# Fitting a nanobody to an archaeal phosphoesterase

The nanobody studied here covers a patch of helices and loops on a phosphoesterase from an unclassified Methanolinea. The helices present hydrophobic side chains alongside charged ones, while the loops mix histidines and aspartates with other polar and nonpolar residues.

Target sequence: MLLGIMGDSHDHLPNLDKAVHEMNECSVDLILHTGDFISPFTIPALAKCDSRVIGVFGNNDGDRAMLTGKCKESGTVEIQGNFVDFCEGGWRVALLHGHEQKILADLIESGLFDLVVHGHTHKKALFRTGETLVLNPGEICGYLTGDATVATVDMRTKDARFINL

Starting nanobody sequence: QVQLVESGGGLVQAGGSLRLSCAASGSIPGETYMGWYRQAPGKERELVAAINRYGYTDYADSVKGRFTISRDNAKNTVYLQMNSLKPEDTAVYYCNFKGIYPGEDYIEHYSYWGKGTPVTVSS

Modelled complex:
Amino acid sequence: MLLGIMGDSHDHLPNLDKAVHEMNECSVDLILHTGDFISPFTIPALAKCDSRVIGVFGNNDGDRAMLTGKCKESGTVEIQGNFVDFCEGGWRVALLHGHEQKILADLIESGLFDLVVHGHTHKKALFRTGETLVLNPGEICGYLTGDATVATVDMRTKDARFINL
Amino acid sequence: QVQLVESGGGLVQAGGSLRLSCAASGSIPGETYMGWYRQAPGKERELVAAINRYGYTDYADSVKGRFTISRDNAKNTVYLQMNSLKPEDTAVYYCNFKGIYPGEDYIEHYSYWGKGTPVTVSS
């Protein structure tokens, strides 16, 4: 199973369109969005992904009712609150934005997850703590770092990689 | 600082039309989207129409087909054309501009609100 990982869109629709293209080109099976969409215009763009999109709210997602409404209209994009805990391909995965840093640290240190996916810092990160892989895909928007990136995780090979947009 | 001035509100009979204007005192660097919101007495403020800097538009279901949002970038102005008005459209209408700018280690989101322009639709 190939996961697509993205986040921190911050209404940068041109880069979000590139991210969608990359995810479709890679034929990812599921996309995780770490939050900070921000406007409802991002949801129709994400709906162009061939796979389902599961996201969380970030600290800057203020128009949550409108975001949720656009998700229902899409049928394929869903924002599942502030935290997602699921099992896929024999992995237990945590998805959160990461702005509540003590919660993020506790999840990482818990040893309960094979993968912890987060955003917020806009900075790419890939490391292990014990058996837990920790991944931040960087930012779609590129506003903070100057680099626009997404990531993939191959659950069969355990390989993660970044894609420049 | 950017200031927003709404105009064009007033009293109108059901079935009538109004055009709201919202003029900004300057450009908004890092603008993401602009919107018209409304608040009826005893209700929460709701987004009615939005337009982003790329020209994409969206509308609340209650106003689709009747309201049109547009912008004139040369005048730093956003408009709301309201046709086929109904008594349930009675509210104070606010314009809002949203933008971002990157700080050193974070992205700051900001918004500016107008003071509002009342619209009353009589039956």

Residues are numbered sequentially along each chain, not by an antibody convention. Initially, the binder's first complementarity-determining region (CDR1) meets target Asp11, Ser39, Phe41 and Asp63. CDR2 gathers around target Phe41 and reaches Leu13, Pro14 and Lys70, while CDR3 covers loop residues including His10, His122 and Tyr143. All structures and effects on binding are computed, and none has been tested by experiment.

## 1. Y33K + D58S

With Y33K + D58S, predicted binding is far weaker than for the starting design. Originally, Tyr33 in CDR1 rests against target Ser39 and Phe41 and hydrogen-bonds to Asp63, while Asp58 in CDR2 forms a salt bridge with target Lys70. The variant cannot be placed reliably on the target, so its contacts are unknown. Losing either the ring or the charge pair could be responsible, and neither substitution is kept.

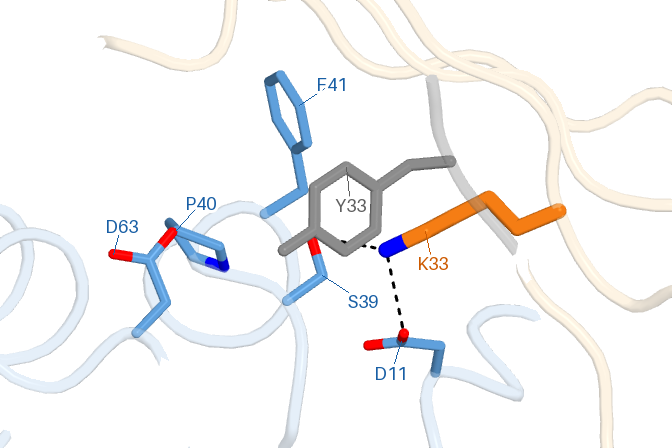
Y33K near target Ser39, Phe41 and Asp63, with the old side chain gray, the new one orange and target residues blue. Each close-up shows one of several predicted models, with close polar atoms joined by dashes; the description keeps to bonds found in a majority of the models.

## 2. I51V + T57M

The CDR2 pair I51V + T57M is predicted to be tolerated, without benefit. Both positions only graze target Phe41, before and after, which may explain why shortening one side chain and lengthening the other matters little. The starting design stays.

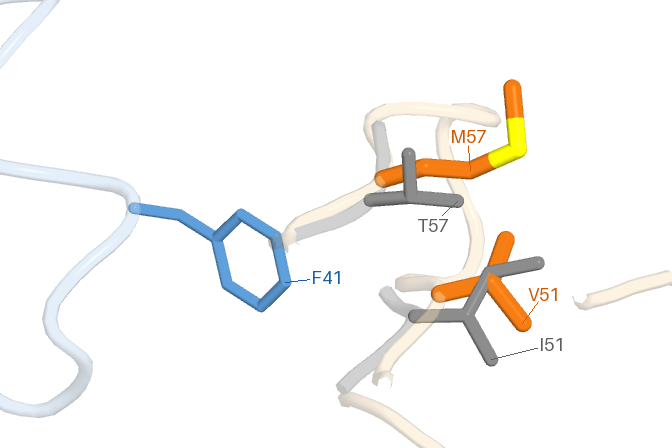
I51V + T57M beside target Phe41.

## 3. Y106E + I107V

Predicted affinity is essentially unchanged by Y106E + I107V in CDR3. Valine, one carbon smaller than isoleucine, still packs against target His10, His122 and Leu144 but gives up Tyr143. Binder position 106 remains peripheral as glutamate. The pair is not adopted.

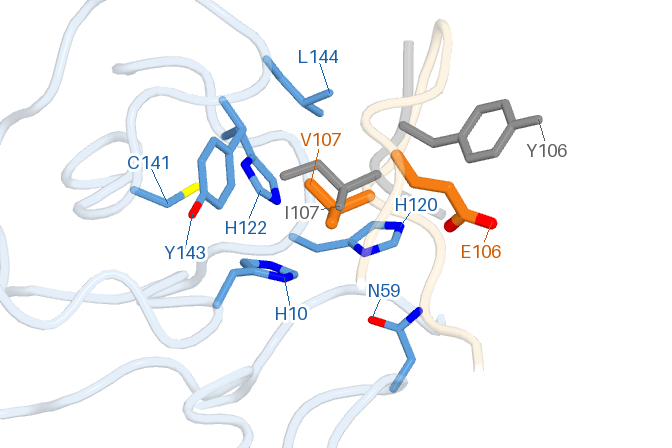
Y106E + I107V among target His10, His122, Tyr143 and Leu144.

## 4. K98V

K98V, at the base of CDR3, is predicted to improve binding. The lysine only brushes target Asp63, and valine makes no lasting target contact. Elsewhere, binder Thr32 gains a hydrogen bond to target Asp11, and binder Tyr33 and Leu47 settle against target Pro40, although Tyr33 loses its hydrogen bond to Asp63.

The benefit therefore seems indirect. A β-branched residue favors an extended backbone and may adjust how the binder sits. This variant becomes the best design so far.

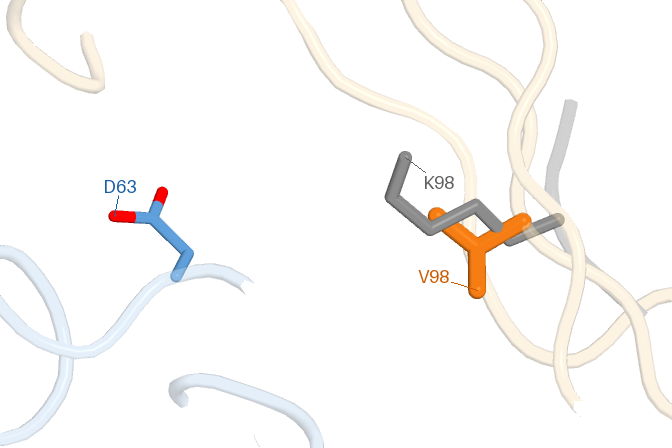
K98V and target Asp63.

## 5. Y56L + I107V

Adding Y56L + I107V increases predicted affinity. In CDR2, Leu56 keeps the tyrosine's contact with target Phe41 but releases Leu13. In CDR3, Val107 retains target His10, His122 and a backbone hydrogen bond to Asn60, while losing Tyr143 and Leu144.

These losses do not explain the gain. Leucine may fit the target's Phe41 ring more comfortably, but its effect is not isolated. Both substitutions join K98V in the best design so far.

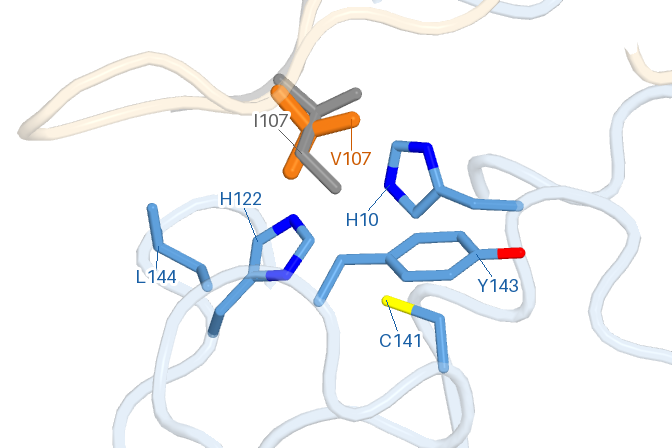
I107V with target His10, His122, Tyr143 and Leu144.

## 6. D58E + D105Y

D58E + D105Y is predicted to impair binding. Binder Glu58 preserves the contact with target Phe41 and the salt bridge to Lys70, and CDR3 position 105 still only skims target Leu144. Binder Ile100 gains target His10, but binder Tyr33 and Leu47 leave target Pro40. The longer acid might shift the binder, although the new tyrosine could also contribute. Both are discarded.

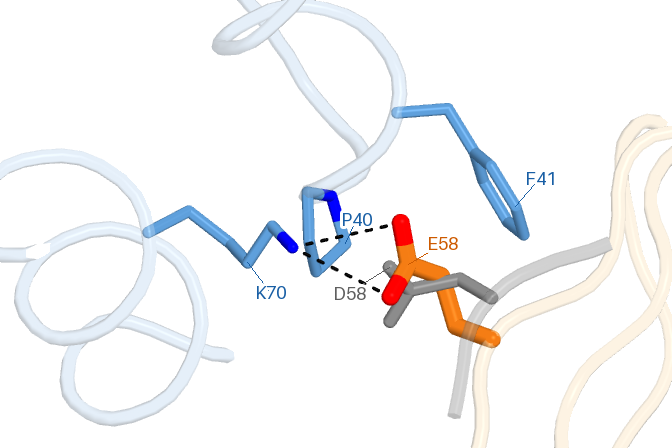
D58E beside target Pro40, Phe41 and Lys70.

## 7. D58A

Predicted binding is weaker with D58A alone. Alanine still touches target Phe41 but cannot pair with Lys70. Binder Lys64 now forms a salt bridge with target Glu73 while approaching the like charge of Lys70, and binder Tyr33 loses target Pro40. Taken with variant 6, this suggests that both charge and reach matter at position 58, so aspartate stays.

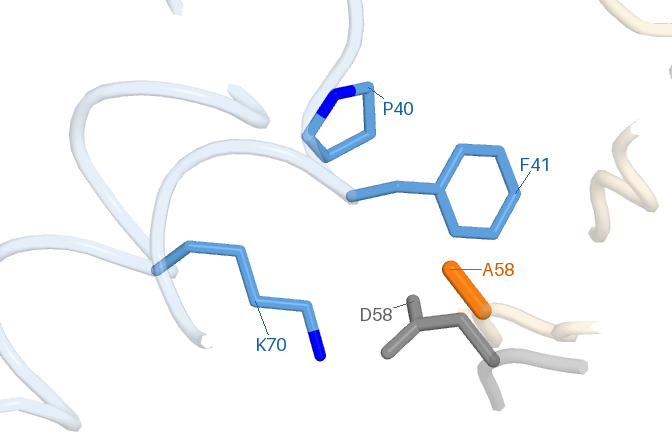
D58A beside target Pro40, Phe41 and Lys70.

## 8. T32V + V107I

T32V + V107I leaves predicted binding about the same. In CDR1, valine lacks threonine's hydroxyl, so a hydrogen bond to target Asp11 becomes simple packing. Binder Ile107 recovers target Tyr143 and Leu144. The effects may cancel, or each may be small, and the best design so far is retained.

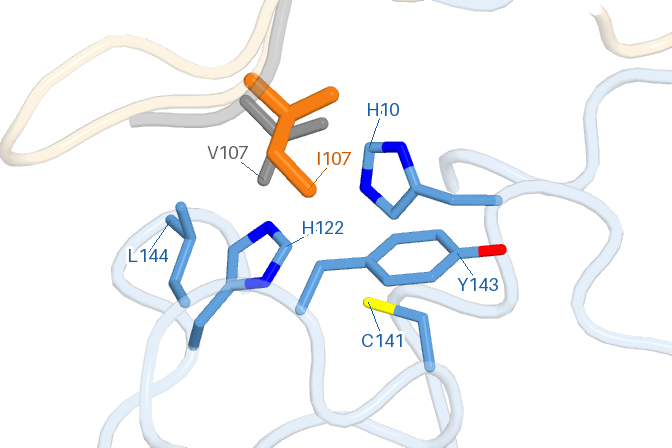
V107I with target His10, His122, Tyr143 and Leu144.

## 9. N52R + Y106L

The combination N52R + Y106L is predicted to be neutral. Asn52 in CDR2 lies against target Phe41; arginine keeps that contact, reaches Leu13 and forms a salt bridge with Asp11. Binder Leu106 stays at the margin. The cost of ordering and desolvating a long, charged side chain may offset the added contacts. Neither substitution is carried forward.

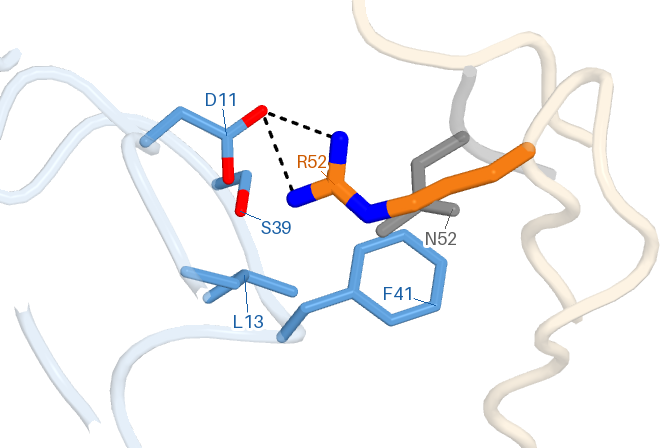
N52R among target Asp11, Leu13 and Phe41.

## 10. Y33L + Y106I

Predicted affinity decreases with Y33L + Y106I. Binder Tyr33 spans target Ser39, Pro40 and Phe41, whereas leucine reaches only Phe41. Binder Thr32 also loses its hydrogen bond to target Asp11, and binder Leu47 leaves Pro40. Since Ile106 makes only glancing contacts with the target, the missing ring at position 33 is the likelier cause. The pair is dropped.

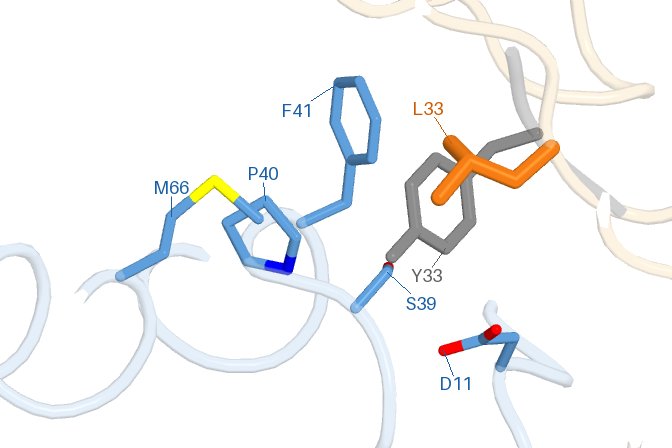
Y33L against target Ser39, Pro40 and Phe41.

## 11. Y33Q

On its own, Y33Q is predicted to be damaging. Glutamine also holds only target Phe41. The same neighboring contacts disappear as in variant 10, along with a hydrogen bond from framework Tyr37 to target Asp63. Here the loss belongs to one substitution, suggesting that the broad ring helps seat the surrounding binder residues. Tyr33 is kept.

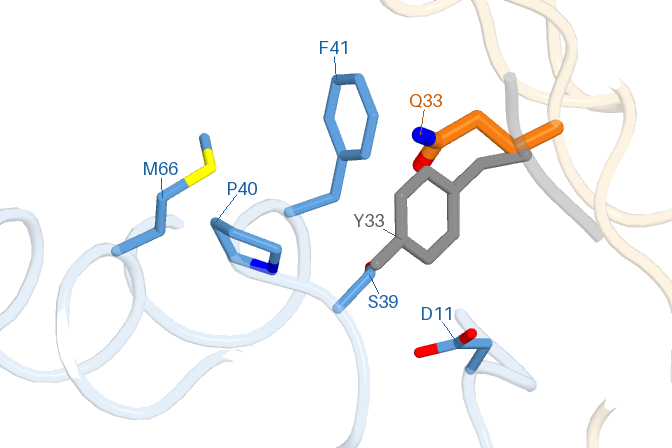
Y33Q against target Ser39, Pro40 and Phe41.

## 12. Y33E + Y106D

With Y33E + Y106D, predicted binding is comparable to that of the best design so far. Binder Glu33 sheds the same contacts as glutamine. However, binder Asp106 hydrogen-bonds to target Asn59, despite lying near the like charge of Asp36, and binder Val107 gains target Tyr143. These CDR3 contacts may compensate, so the result does not show that glutamate alone can replace tyrosine. The variant is set aside.

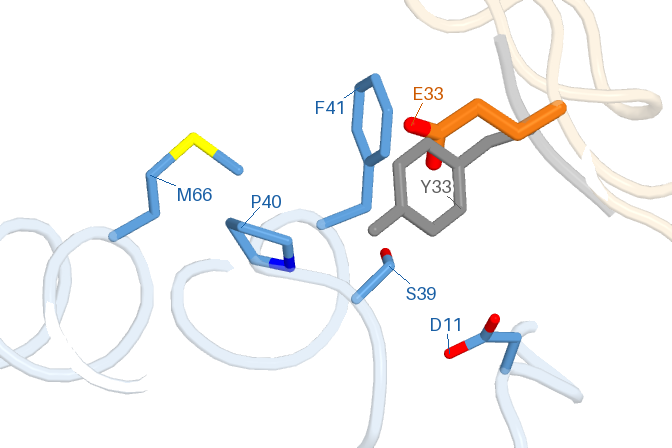
Y33E against target Ser39, Pro40 and Phe41.

## 13. Y54F + E104W

Y54F + E104W weakens predicted binding. Tyr54 in CDR2 lies against target Leu13 and Pro14, but phenylalanine makes no persistent contact, although it lacks only the hydroxyl. In CDR3, Trp104 loses the glutamate's faint contact with target Leu144. The lost CDR2 packing is a plausible cause, though the two effects cannot be separated. Neither change is kept.

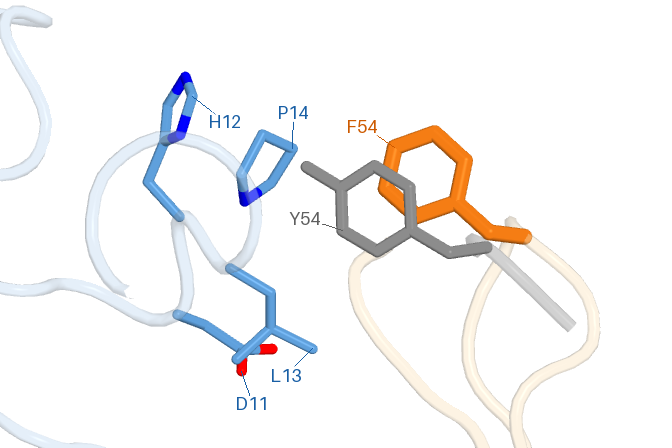
Y54F near target Leu13 and Pro14.

## 14. N52Y + Y59T

The CDR2 substitutions N52Y + Y59T are predicted to impair binding. Tyr52 keeps target Phe41, adds Leu13 and hydrogen-bonds to the backbone of Asp11. Binder Thr59 loses the tyrosine's light touch on target Lys70. The contacts offer no clear explanation for the decline, and the pair is rejected.

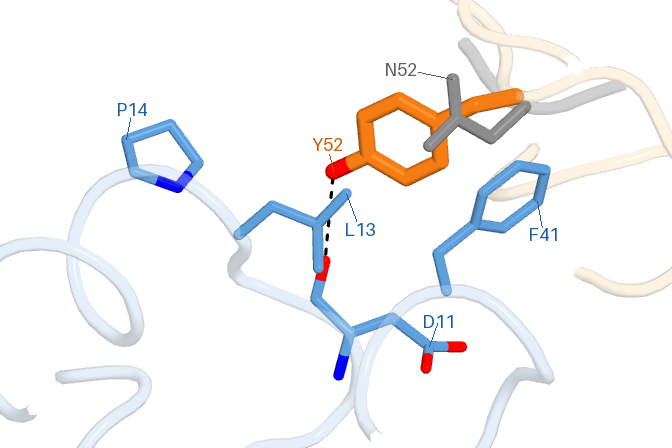
N52Y among target Asp11, Leu13 and Phe41.

## 15. L56F + Y106F

For L56F + Y106F, predicted affinity decreases. Binder Phe56 contacts target Leu13 as well as Phe41, much as the original tyrosine does, and binder Phe106 packs against target His120. Meanwhile, binder Tyr33 and Leu47 lose target Pro40. A ring at position 56 may disturb the neighboring fit, but it is not tested alone. The best design so far stands.

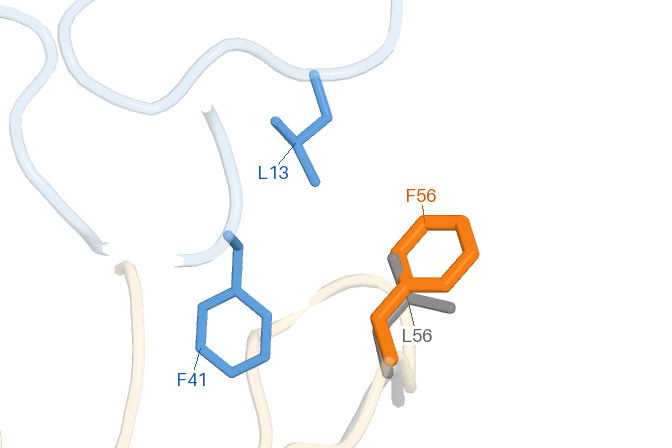
L56F beside target Leu13 and Phe41.

## 16. I51F + P102I

Predicted binding is far stronger with I51F + P102I. Phe51 in CDR2 still only grazes target Phe41, and Ile102 in CDR3 packs against target Tyr143, as proline does. Binder Tyr37 gains packing with target Asp63, and binder Val107 with Tyr143, while binder Thr32 trades its hydrogen bond to target Asp11 for packing.

Such modest changes do not account for so large a gain. Phenylalanine might brace CDR2 from within, or removing proline might let CDR3 settle differently. Both substitutions are kept, and neither can be credited alone.

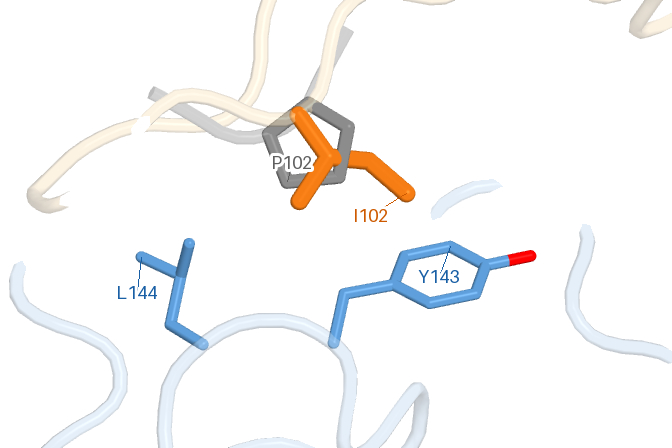
P102I beside target Tyr143 and Leu144.

## The resulting design

The best design overall carries I51F + Y56L + K98V + P102I + I107V. Its interface is modeled with confidence, and its predicted binding is far stronger than that of the starting nanobody.

Final sequence: QVQLVESGGGLVQAGGSLRLSCAASGSIPGETYMGWYRQAPGKERELVAAFNRYGLTDYADSVKGRFTISRDNAKNTVYLQMNSLKPEDTAVYYCNFVGIYIGEDYVEHYSYWGKGTPVTVSS

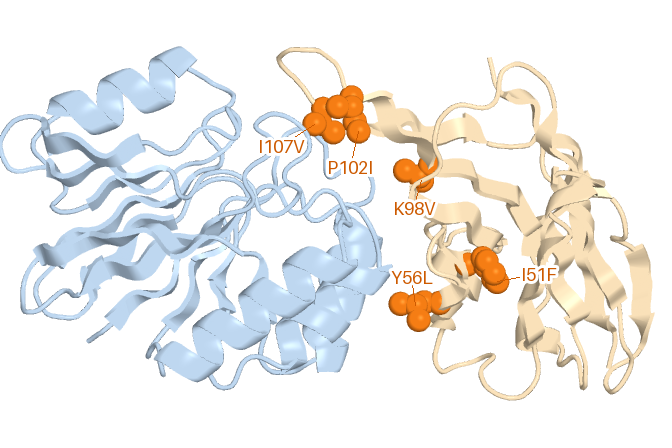
The final complex, with the target pale blue, the binder pale orange and side chains that differ from the start as orange spheres.

## What this target wants from a binder

The predictions favor a close fit around target Pro40 and Phe41, supplied by binder Tyr33, Leu47, Ala50, Asn52 and Leu56. Beside this patch, they favor a short acid at binder position 58 to pair with target Lys70, and tyrosine at 54 against target Leu13 and Pro14.

Over the target's loops, the favored design places aliphatic side chains at binder positions 100, 102 and 107 against target Tyr143, with either valine or isoleucine apparently acceptable at 107. Binder Tyr37, Arg53 and His109 add hydrogen bonds, although no variant tests them. Positions with little direct contact also count: valine is favored over lysine at 98, and Phe51 is favored in combination with Ile102.

The predictions argue against removing the charge of binder Asp58 or replacing Tyr33 without compensation. Less certainly, because the evidence comes from paired substitutions, they disfavor glutamate at 58, phenylalanine at 54 and aromatic rings at 52 or 56. Added contacts alone do not ensure stronger predicted binding, particularly when packing against target Pro40 is lost in exchange.